Worked substitutions in an antibody against CsoR

The antibody Fv studied here covers a largely helical surface of CsoR, a copper-sensing transcriptional repressor from the Terrabacteria group. Small and nonpolar side chains lie toward the middle of this surface, with charged ones around the edge.

Target sequence: MADCYDIKSVCNRLSKIEGHVKGIKKMVEEKRPCEDILTQIAAIESAIHRVGQIVLEDHLKGCVINGIKEGKEEETIKKLKSALSKFI

Starting design: VH: QVQLVQSGAEVRKPGASVTVSCKTSGYNITHYSIVWVRQAPGQGLEWMGVIFPLRDFRYFAQKFKGRVTLTRDTSTSTVFMELSSLRSDDTAIYYCARIDYVPDSDDDDEDENFWGQGTLVTVSS VL: DIVMTQSPLSLPVTPGEAASISCRSSQSLSSQHFLIRRDWYLQKPGQSPQLLIYLDSGRSTGVPHRFSGSGSGTEFTLKISRVEAEDVGVYYCMQLDVGLTFGQGTKVEIK

The two are predicted to dock like this:
């Protein structure tokens, strides 16, 4: 479903998160203080959550609109509720 | 459009506490961290701490540990900074800012961060 | 503690001159391999700081192309190819690791 989200934008964001995860692994190997490690984990957590929101929003725009145009309102609403409950 | 609007100037006596608010708009406060930075008259910028969105995890500059409290109220989209046991050398302009630890920008977009207008806190006897 | 050493601290310039400001971190980059954010900010008189350059070399929205940034190792540099009167103010480097560290600032003035 190429139209449900911007693959390039999502991949670029995930690449930055991947680099951060590698950095945290290095911090652990170098025995950095736990507070420093937890701070960087908190930063990654918020960045991943933002990516999930982008994917969800693009899914809602593309797939929900098409579902309504095809007369599948109840099925589309059920999919929306499921997606929201899994991410919120 | 992202906007950070801070509370007005404050005057306090030594030993008191002060709270500066930072009301955010144009984005979801649960998605981004907020840092606090101060600037004493004629001096440079000094970082105080950060509050992260999802579990209100906080990290402070060593100089301010024990005196700074950062809190967040999602219902009003507002972050609060409280500085206790004030001294005359705490006189400064206090800024909130949205600065990302993991940049959002991709190759096609420019990155931005956002600063409040600053709040002057004066500590005098 | 990380120390950011900014040079020069005062930079009087004639309009049209090139200017260069450098910043050196006391932190060894060999121990920090994840993306360390290094930025340049301009604070004009009476204003909040504003982002000029992010991640060593990216220009923030609306920043003229006469501003450029580069970085290598523990050092990163802001260059202004031709200084204009509107460029006066204090320039700060910043490094984000676990916390934020600012340089002392470079005051750019027109002679």
């Amino acid at each position: 479903m190429a139209d449900c989200y911007d693959i390039k934008s999502v991949c670029n964001r995930l690449s930055k998160i991947e680099g951060h995860v590698k950095g945290i692994k290095k911090m652990v190997e170098e025995k950095r203080p736990c507070e420093d490690i937890l701070t960087q984990i908190a930063a990654i957590e918020s960045a991943i959550h933002r990516v999930g929101q982008i994917v969800l929003e693009d899914h809602l725009k593309g797939c929900v609109i098409n579902g309504i145009k095809e007369g599948k309102e109840e099925e589309t609403i059920k999919k929306l509720k499921s997606a929201l409950s899994k991410f919120i | 459009q992202v906007q950070l609007v801070q509370s007005g100037a404050e005057v306090r006596k030594p030993g008191a506490s002060v709270t500066v608010s930072c009301k955010t708009s144009g984005y979801n406060i649960t998605h981004y961290s907020i840092v606090w930075v101060r600037q004493a008259p004629g001096q440079g910028l000094e970082w105080m701490g950060v509050i992260f969105p999802l579990r209100d995890f906080r990290y402070f500059a060593q100089k301010f540990k024990g005196r700074v409290t950062l809190t967040r109220d999602t219902s009003t989209s507002t972050v609060f900074m409280e500085l206790s046991s004030l001294r005359s050398d705490d006189t400064a302009i206090y800024y909130c800012a949205r600065i990302d630890y993991v940049p959002d920008s991709d190759d096609d977009d420019e990155d931005e961060n956002f600063w409040g207008q600053g709040t002057l806190v004066t500590v005098s006897s | 503690d990380i120390v950011m050493t900014q040079s020069p601290l005062s930079l009087p310039v004639t309009p049209g001159e090139a200017a260069s400001i450098s910043c050196r971190s006391s932190q060894s980059l060999s121990s920090q391999h994840f993306l360390i954010r290094r930025d340049w900010y301009l604070q004009k008189p009476g204003q909040s700081p504003q982002l000029l350059i992010y991640l060593d070399s990216g220009r923030s929205t609306g920043v003229p192309h006469r501003f450029s940034g580069s970085g290598s190792g523990t050092e990163f540099t802001l260059k202004i190819s031709r200084v204009e009167a509107e460029d006066v103010g204090v320039y700060y480097c910043m490094q984000l690791d676990v916390g934020l560290t600012f340089g002392q600032g470079t005051k750019v003035e027109i002679k």

Every structure and outcome below is computed, with predicted complexes judged at their interface, and nothing is measured. Numbering runs sequentially along each chain, without an antibody numbering scheme. Binder residues are marked heavy-chain or light-chain, and contact partners without that label belong to the target. Each mutant is made from, and compared with, the working design, meaning the best one so far.

1. Problem: What follows from heavy-chain F52R + light-chain F34H, in CDR-H2 and CDR-L1? Solution: The mutant scores far below the starting design, which is kept. Heavy-chain F52 originally lies against the target's T39, A42 and A43, and light-chain F34 against G23 and M27. Polar replacements plausibly suit these mostly nonpolar patches poorly, but the mutant has no reliable modelled placement, so its contacts are unknown.

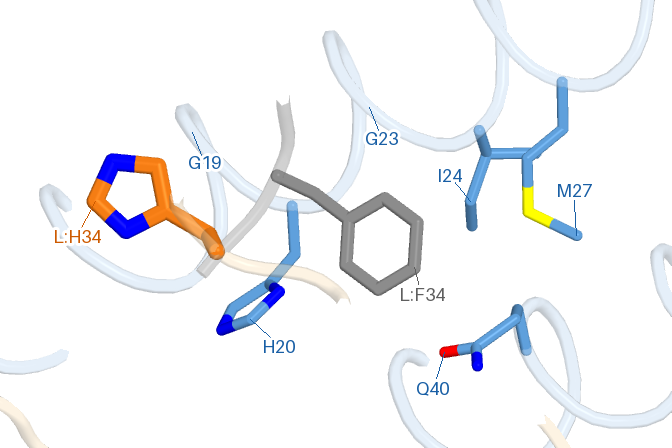
Light-chain F34H near the target's G23 and M27, with the old side chain gray, the new one orange and target residues blue. Dashes in these pictures mark polar contacts in a single prediction; some don't hold up in repeat predictions, and the text doesn't count them.

2. Problem: How does heavy-chain Y101F + light-chain L35V, in CDR-H3 and CDR-L1, fare? Solution: It comes out behind in the prediction and is dropped. Heavy-chain F101 still meets the target's A43 without the hydroxyl. The shorter light-chain V35 loses leucine's contact with H20, while neighboring light-chain I36 moves against H20 and Q40. Lost reach may be the cost, though neither substitution is isolated.

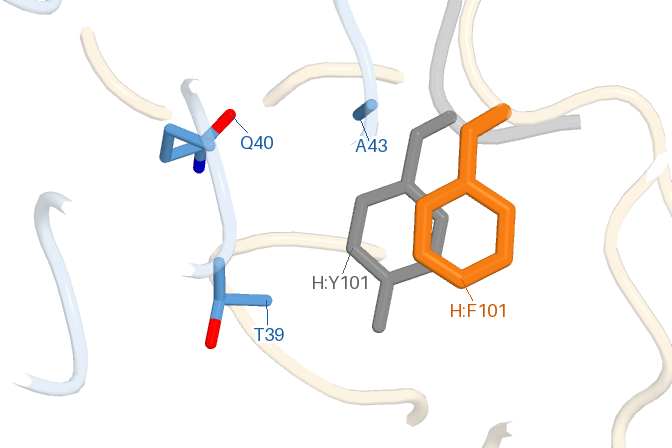
Heavy-chain Y101F beside the target's T39, Q40 and A43.

3. Problem: What is the effect of heavy-chain F52G + Y101W? Solution: It is predicted to impair binding severely, so the working design stands. Glycine removes the ring covering the target's T39, A42 and A43, while tryptophan adds bulk beside A43. A cavity or crowding could be responsible, but the modelled complex is too uncertain to tell.

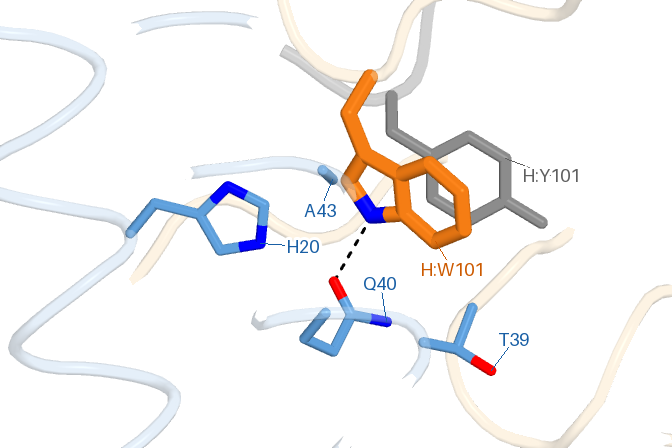
Heavy-chain Y101W with the target's H20, T39, Q40 and A43.

4. Problem: Where does heavy-chain F52D + D104E rank? Solution: It falls far behind in the prediction and is discarded. In CDR-H3, heavy-chain D104 forms salt bridges with the target's R13 and R50, and glutamate preserves its charge. Putting a carboxylate in place of the ring facing A42 and A43 looks the harsher change, although no trustworthy arrangement emerges to confirm this.

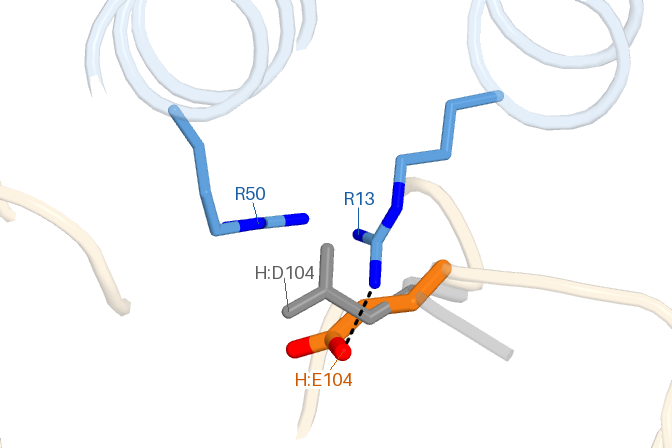
Heavy-chain D104E with the target's R13 and R50.

5. Problem: What does heavy-chain P53A + S105R, in CDR-H2 and CDR-H3, do? Solution: This mutant scores below the working design and is set aside. Alanine only grazes the target's S46, where proline sat snugly, and arginine, like serine, hardly reaches K16. The salt bridge to R50 passes from heavy-chain D104 to heavy-chain D100. A looser loop or added positive charge near K16 might explain the decline.

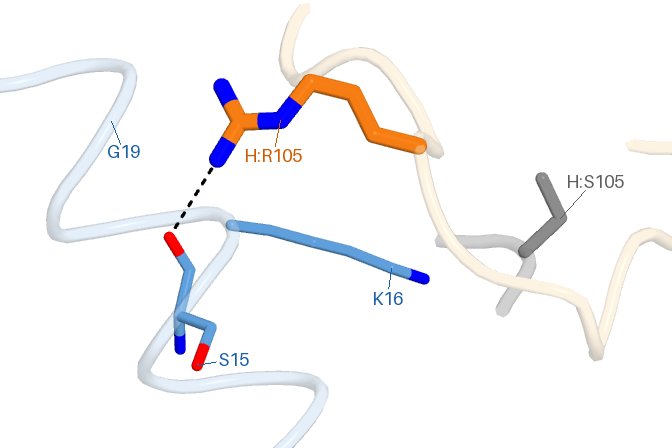
Heavy-chain S105R near the target's S15, K16 and G19, with the old binder laid onto the new pose.

6. Problem: How does light-chain Q32Y + D97F, in CDR-L1 and CDR-L3, compare? Solution: It is predicted to improve binding and becomes the working design. The glutamine only brushes the target's R32, whereas tyrosine lies against K26, M27 and R32 and hydrogen-bonds to E30. Phenylalanine gives up aspartate's salt bridge to R32 but covers M27 and R32, keeping the backbone hydrogen bond to Q40. Elsewhere, heavy-chain D100 pairs with R50 and heavy-chain Y101 reaches T39. Burying methionine and the long stems of lysine and arginine under rings probably outweighs the lost charge pair, with credit going to the substitutions jointly.

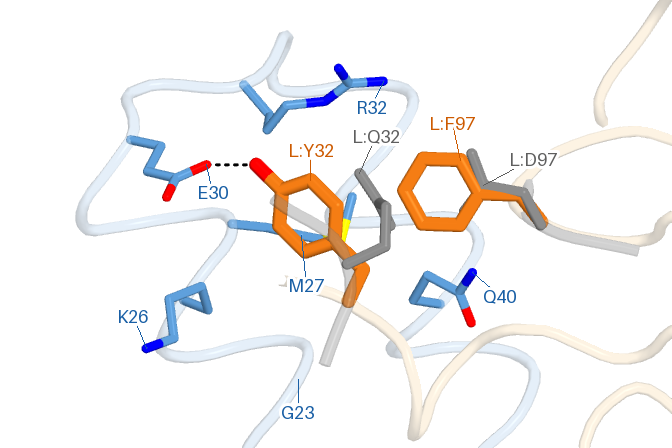
Light-chain Q32Y + D97F around the target's K26, M27, E30, R32 and Q40.

7. Problem: What happens with heavy-chain F52Y + light-chain Y32R? Solution: The mutant scores far below the working design, which stays. The model cannot place it dependably. The added hydroxyl may not fit against the target's T39, A42 and A43, or arginine may be repelled by K26 and R32, where the light-chain tyrosine rests.

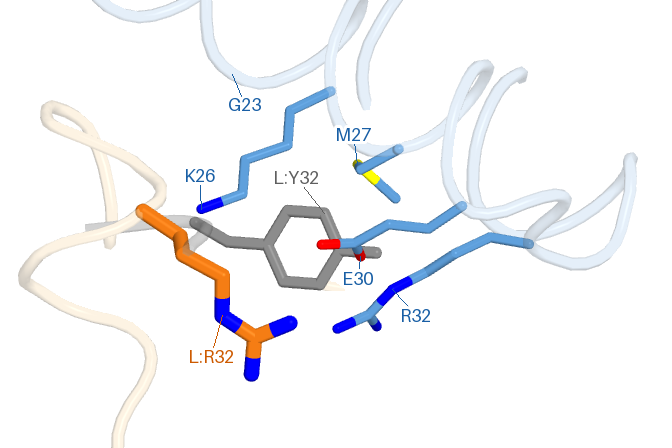
Light-chain Y32R among the target's K26, M27, E30 and R32.

8. Problem: What comes of light-chain S31Q + F34S, both in CDR-L1? Solution: The prediction is about level, and the mutant is not adopted. Glutamine touches the target's K26 as serine does. In the working design, light-chain F34 now lies against G19 and K22, with a backbone hydrogen bond to H20. Its serine replacement keeps only G19, adding a hydrogen bond to that residue's backbone. The ring appears dispensable here.

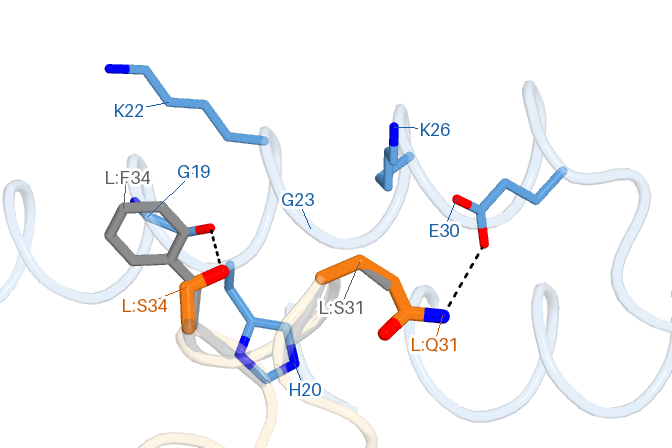
Light-chain S31Q + F34S near the target's G19, H20, K22 and K26.

9. Problem: What is the result of heavy-chain T30V + F57Y, in CDR-H1 and CDR-H2? Solution: It comes out ahead in the prediction, and both substitutions enter the working design. Tyrosine keeps phenylalanine's contacts with the target's L38, T39 and A42, adding hydrogen bonds to T39 and the E35 backbone. Valine skims S46 and H49, where threonine has no lasting contact. Hydrogen bonds also appear from heavy-chain N28 to Q53, heavy-chain Y32 to R50 and the heavy-chain Y101 backbone to H20, while heavy-chain P53 leaves S46. The gain could come from the hydroxyl or from this wider resettling.

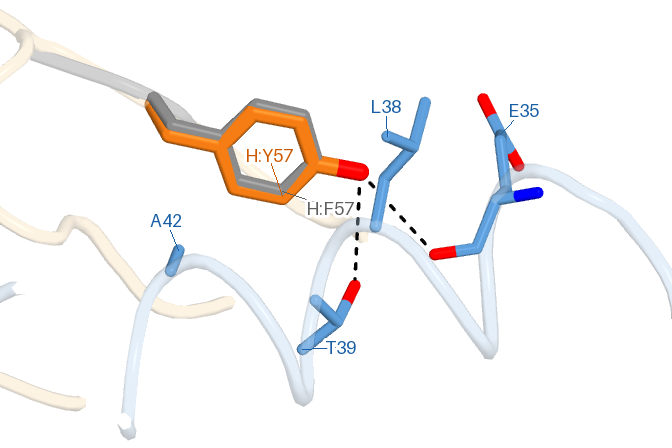
Heavy-chain F57Y against the target's E35, L38, T39 and A42.

10. Problem: How does heavy-chain E110D + light-chain S31Q score? Solution: It roughly ties with the working design, which is retained. In CDR-H3, aspartate forms a salt bridge to the target's R13 that glutamate lacks. Glutamine turns serine's faint contacts into packing with K26 and a hydrogen bond to E30. Such peripheral polar bonds may merely replace bonds to water.

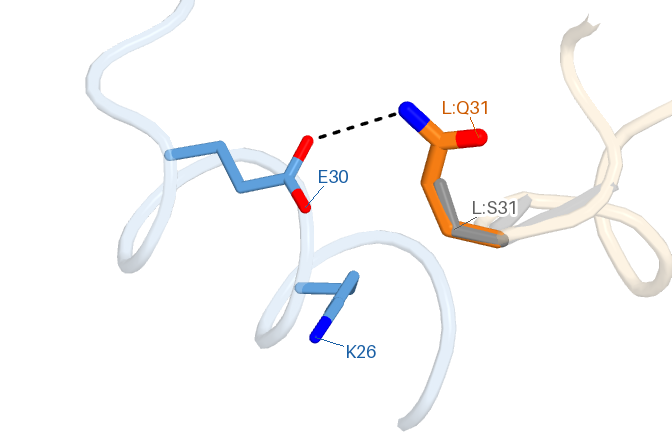
Light-chain S31Q with the target's K26 and E30.

11. Problem: What does heavy-chain Y32F + light-chain S30L, in CDR-H1 and CDR-L1, change? Solution: Predicted binding hardly moves, and neither substitution is kept. Phenylalanine loses tyrosine's packing and hydrogen bond with the target's R50 and just grazes S46. Heavy-chain H31 loses its backbone bond to R50, and light-chain F34 leaves K22. Light-chain position 30 stays clear of the target throughout. The lost contacts seem to contribute little.

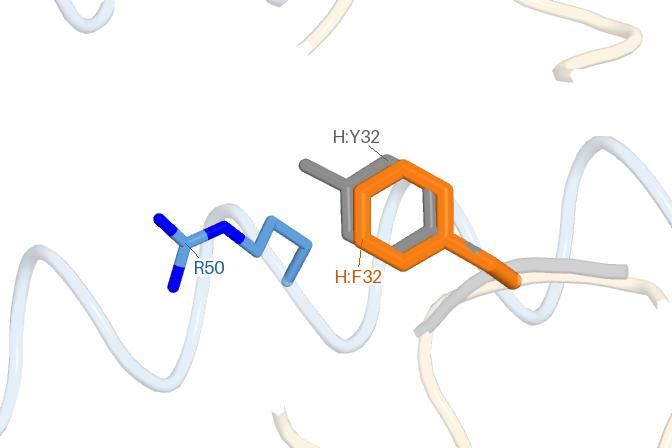
Heavy-chain Y32F beside the target's R50.

12. Problem: Where does heavy-chain Y101K + light-chain Y32L land? Solution: It scores below the working design and is dropped. Lysine touches the target's H20 and A43 but loses T39 and the backbone bond to H20. Leucine still covers K26, M27 and R32 but cannot hydrogen-bond to E30. Light-chain F34 lets go of H20 and K22, while the light-chain S31 backbone bonds to K26. Either missing tyrosine, or a charge beside A43, could account for the decline.

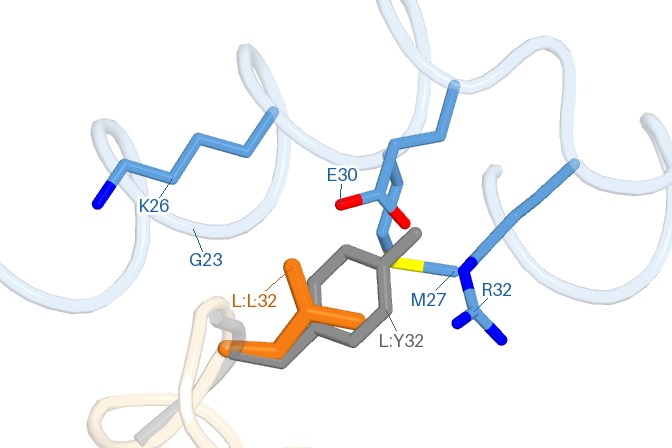
Light-chain Y32L among the target's K26, M27, E30 and R32.

13. Problem: What follows from heavy-chain D107L + E110D, both in CDR-H3? Solution: The two designs score about alike, so nothing is carried forward. Neither original residue holds the target steadily. Leucine remains free, and aspartate only brushes R13. Heavy-chain D104 loses its salt bridges to R13 and R50, suggesting that they are expendable.

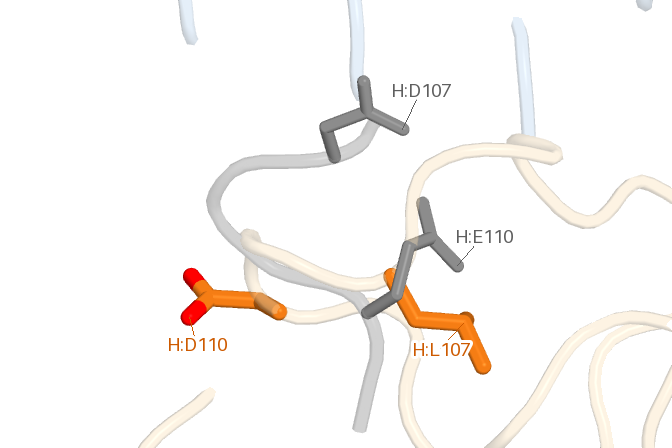
Heavy-chain D107L + E110D, with the old binder laid onto the new pose and no target residue near enough to draw.

14. Problem: How does heavy-chain S33A + Y57F fare? Solution: It draws about even in the prediction, leaving the working design in place. Heavy-chain position 33, in CDR-H1, makes no stable contact either way. Phenylalanine retains the target's L38, T39 and A42 but forfeits the hydrogen bonds, and heavy-chain Y59 and Y101 slip off T39. This casts doubt on the hydroxyl as the sole source of the gain in mutant 9.

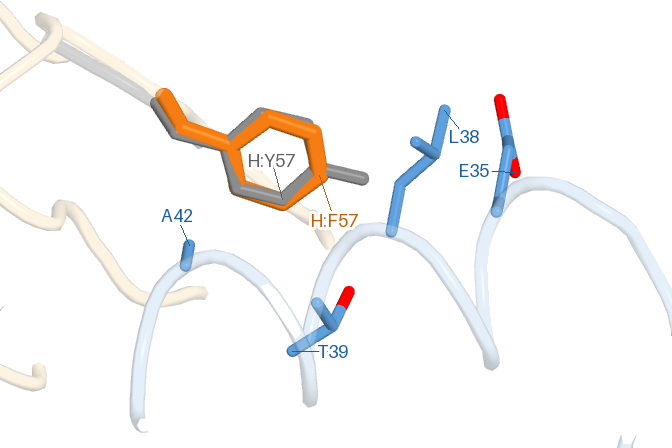
Heavy-chain Y57F against the target's E35, L38, T39 and A42.

15. Problem: What is the effect of heavy-chain D104S + light-chain S31T? Solution: No clear change in binding is predicted, and the mutant is passed over. Aspartate's salt bridges to the target's R13 and R50 and backbone bond to N12 give way to glancing contacts with N12, R13 and K16. Threonine, like serine, skims K26 and E30. The charge pairs again look optional, perhaps because water competes for them.

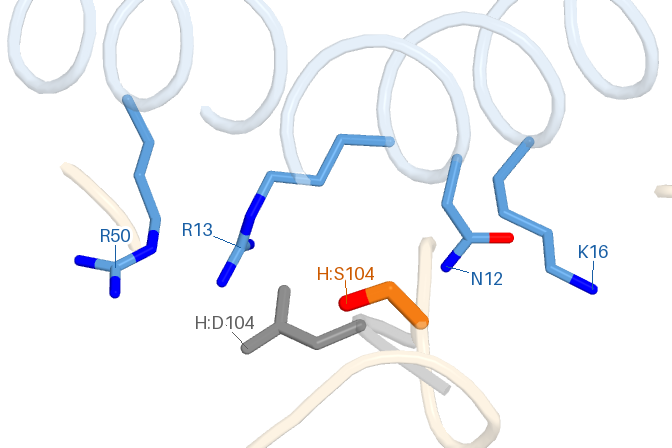
Heavy-chain D104S near the target's N12, R13, K16 and R50.

16. Problem: How does heavy-chain Y59R + D106N, in CDR-H2 and CDR-H3, compare? Solution: It scores on a par with the working design, which remains. Tyrosine rests against the target's E35 and T39 and hydrogen-bonds to D36. Arginine touches all of these, forming a salt bridge to D36 and hydrogen bonds to T39 and the E35 backbone. Asparagine swaps a faint contact with S9 for one with K16. Arginine suits this acidic edge, but the contacts do not explain the lack of gain.

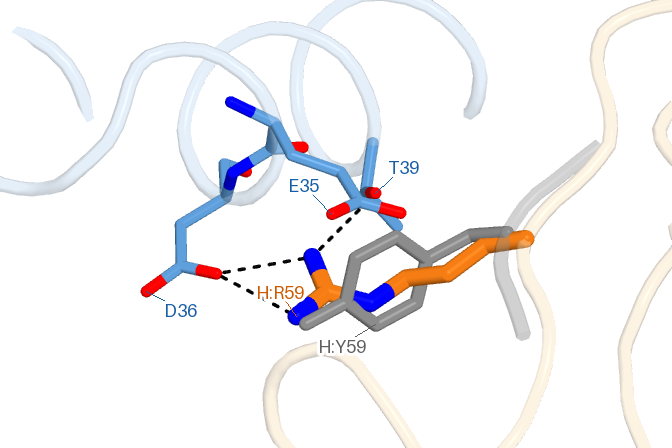
Heavy-chain Y59R with the target's E35, D36 and T39.

17. Problem: What happens with heavy-chain Y32N + Y59M? Solution: The prediction is essentially unchanged, as is the working design. Asparagine leaves the target's R50 and grazes S46, while heavy-chain H31 loses its backbone bond to R50. Methionine keeps only T39. New contacts may compensate: heavy-chain P103 meets K16, the heavy-chain S105 backbone bonds to K16, and heavy-chain D106 bonds to S9.

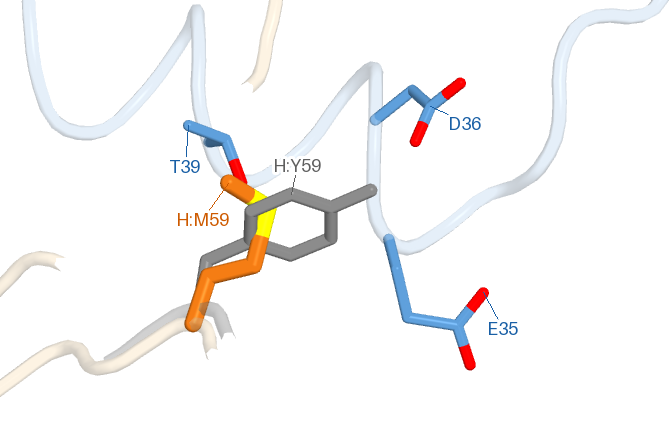
Heavy-chain Y59M with the target's E35, D36 and T39.

The best design overall is mutant 9, carrying heavy-chain T30V + F57Y and light-chain Q32Y + D97F. It scores far above the start, and its predicted interface is moderately confident.

Final design: VH: QVQLVQSGAEVRKPGASVTVSCKTSGYNIVHYSIVWVRQAPGQGLEWMGVIFPLRDYRYFAQKFKGRVTLTRDTSTSTVFMELSSLRSDDTAIYYCARIDYVPDSDDDDEDENFWGQGTLVTVSS VL: DIVMTQSPLSLPVTPGEAASISCRSSQSLSSYHFLIRRDWYLQKPGQSPQLLIYLDSGRSTGVPHRFSGSGSGTEFTLKISRVEAEDVGVYYCMQLFVGLTFGQGTKVEIK

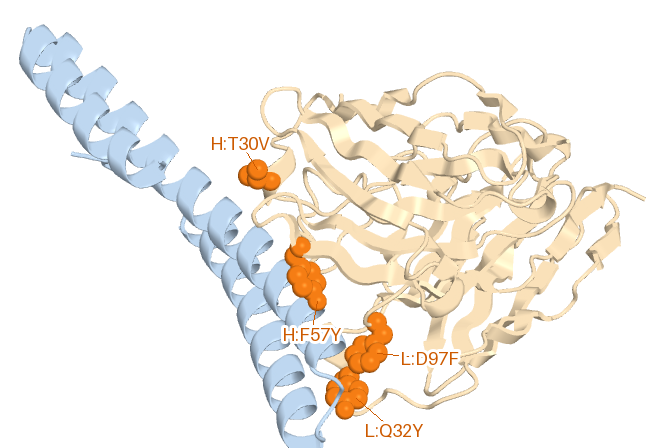
The whole final complex, with the target pale blue, the binder pale orange and side chains that differ from the start as orange spheres.

For this target, the predictions favor aromatic cover of two patches. Over the target's L38, T39, A42 and A43, they favor phenylalanine at heavy-chain 52, phenylalanine or tyrosine at heavy-chain 57, and tyrosine at heavy-chain 101. Over K26, M27 and R32, they favor tyrosine at light-chain 32, which also reaches E30, together with phenylalanine at light-chain 97.

They argue most strongly against replacing heavy-chain F52, since every mutant doing so falls far behind, although each carries a second substitution. With the same caveat, they disfavor shortening light-chain L35, replacing heavy-chain P53, and placing positive charge at heavy-chain 101 or 105 or light-chain 32. Heavy-chain 32, 59 and 104 and light-chain 31 and 34 are more forgiving, and extra salt bridges or hydrogen bonds at the rim bring little predicted benefit.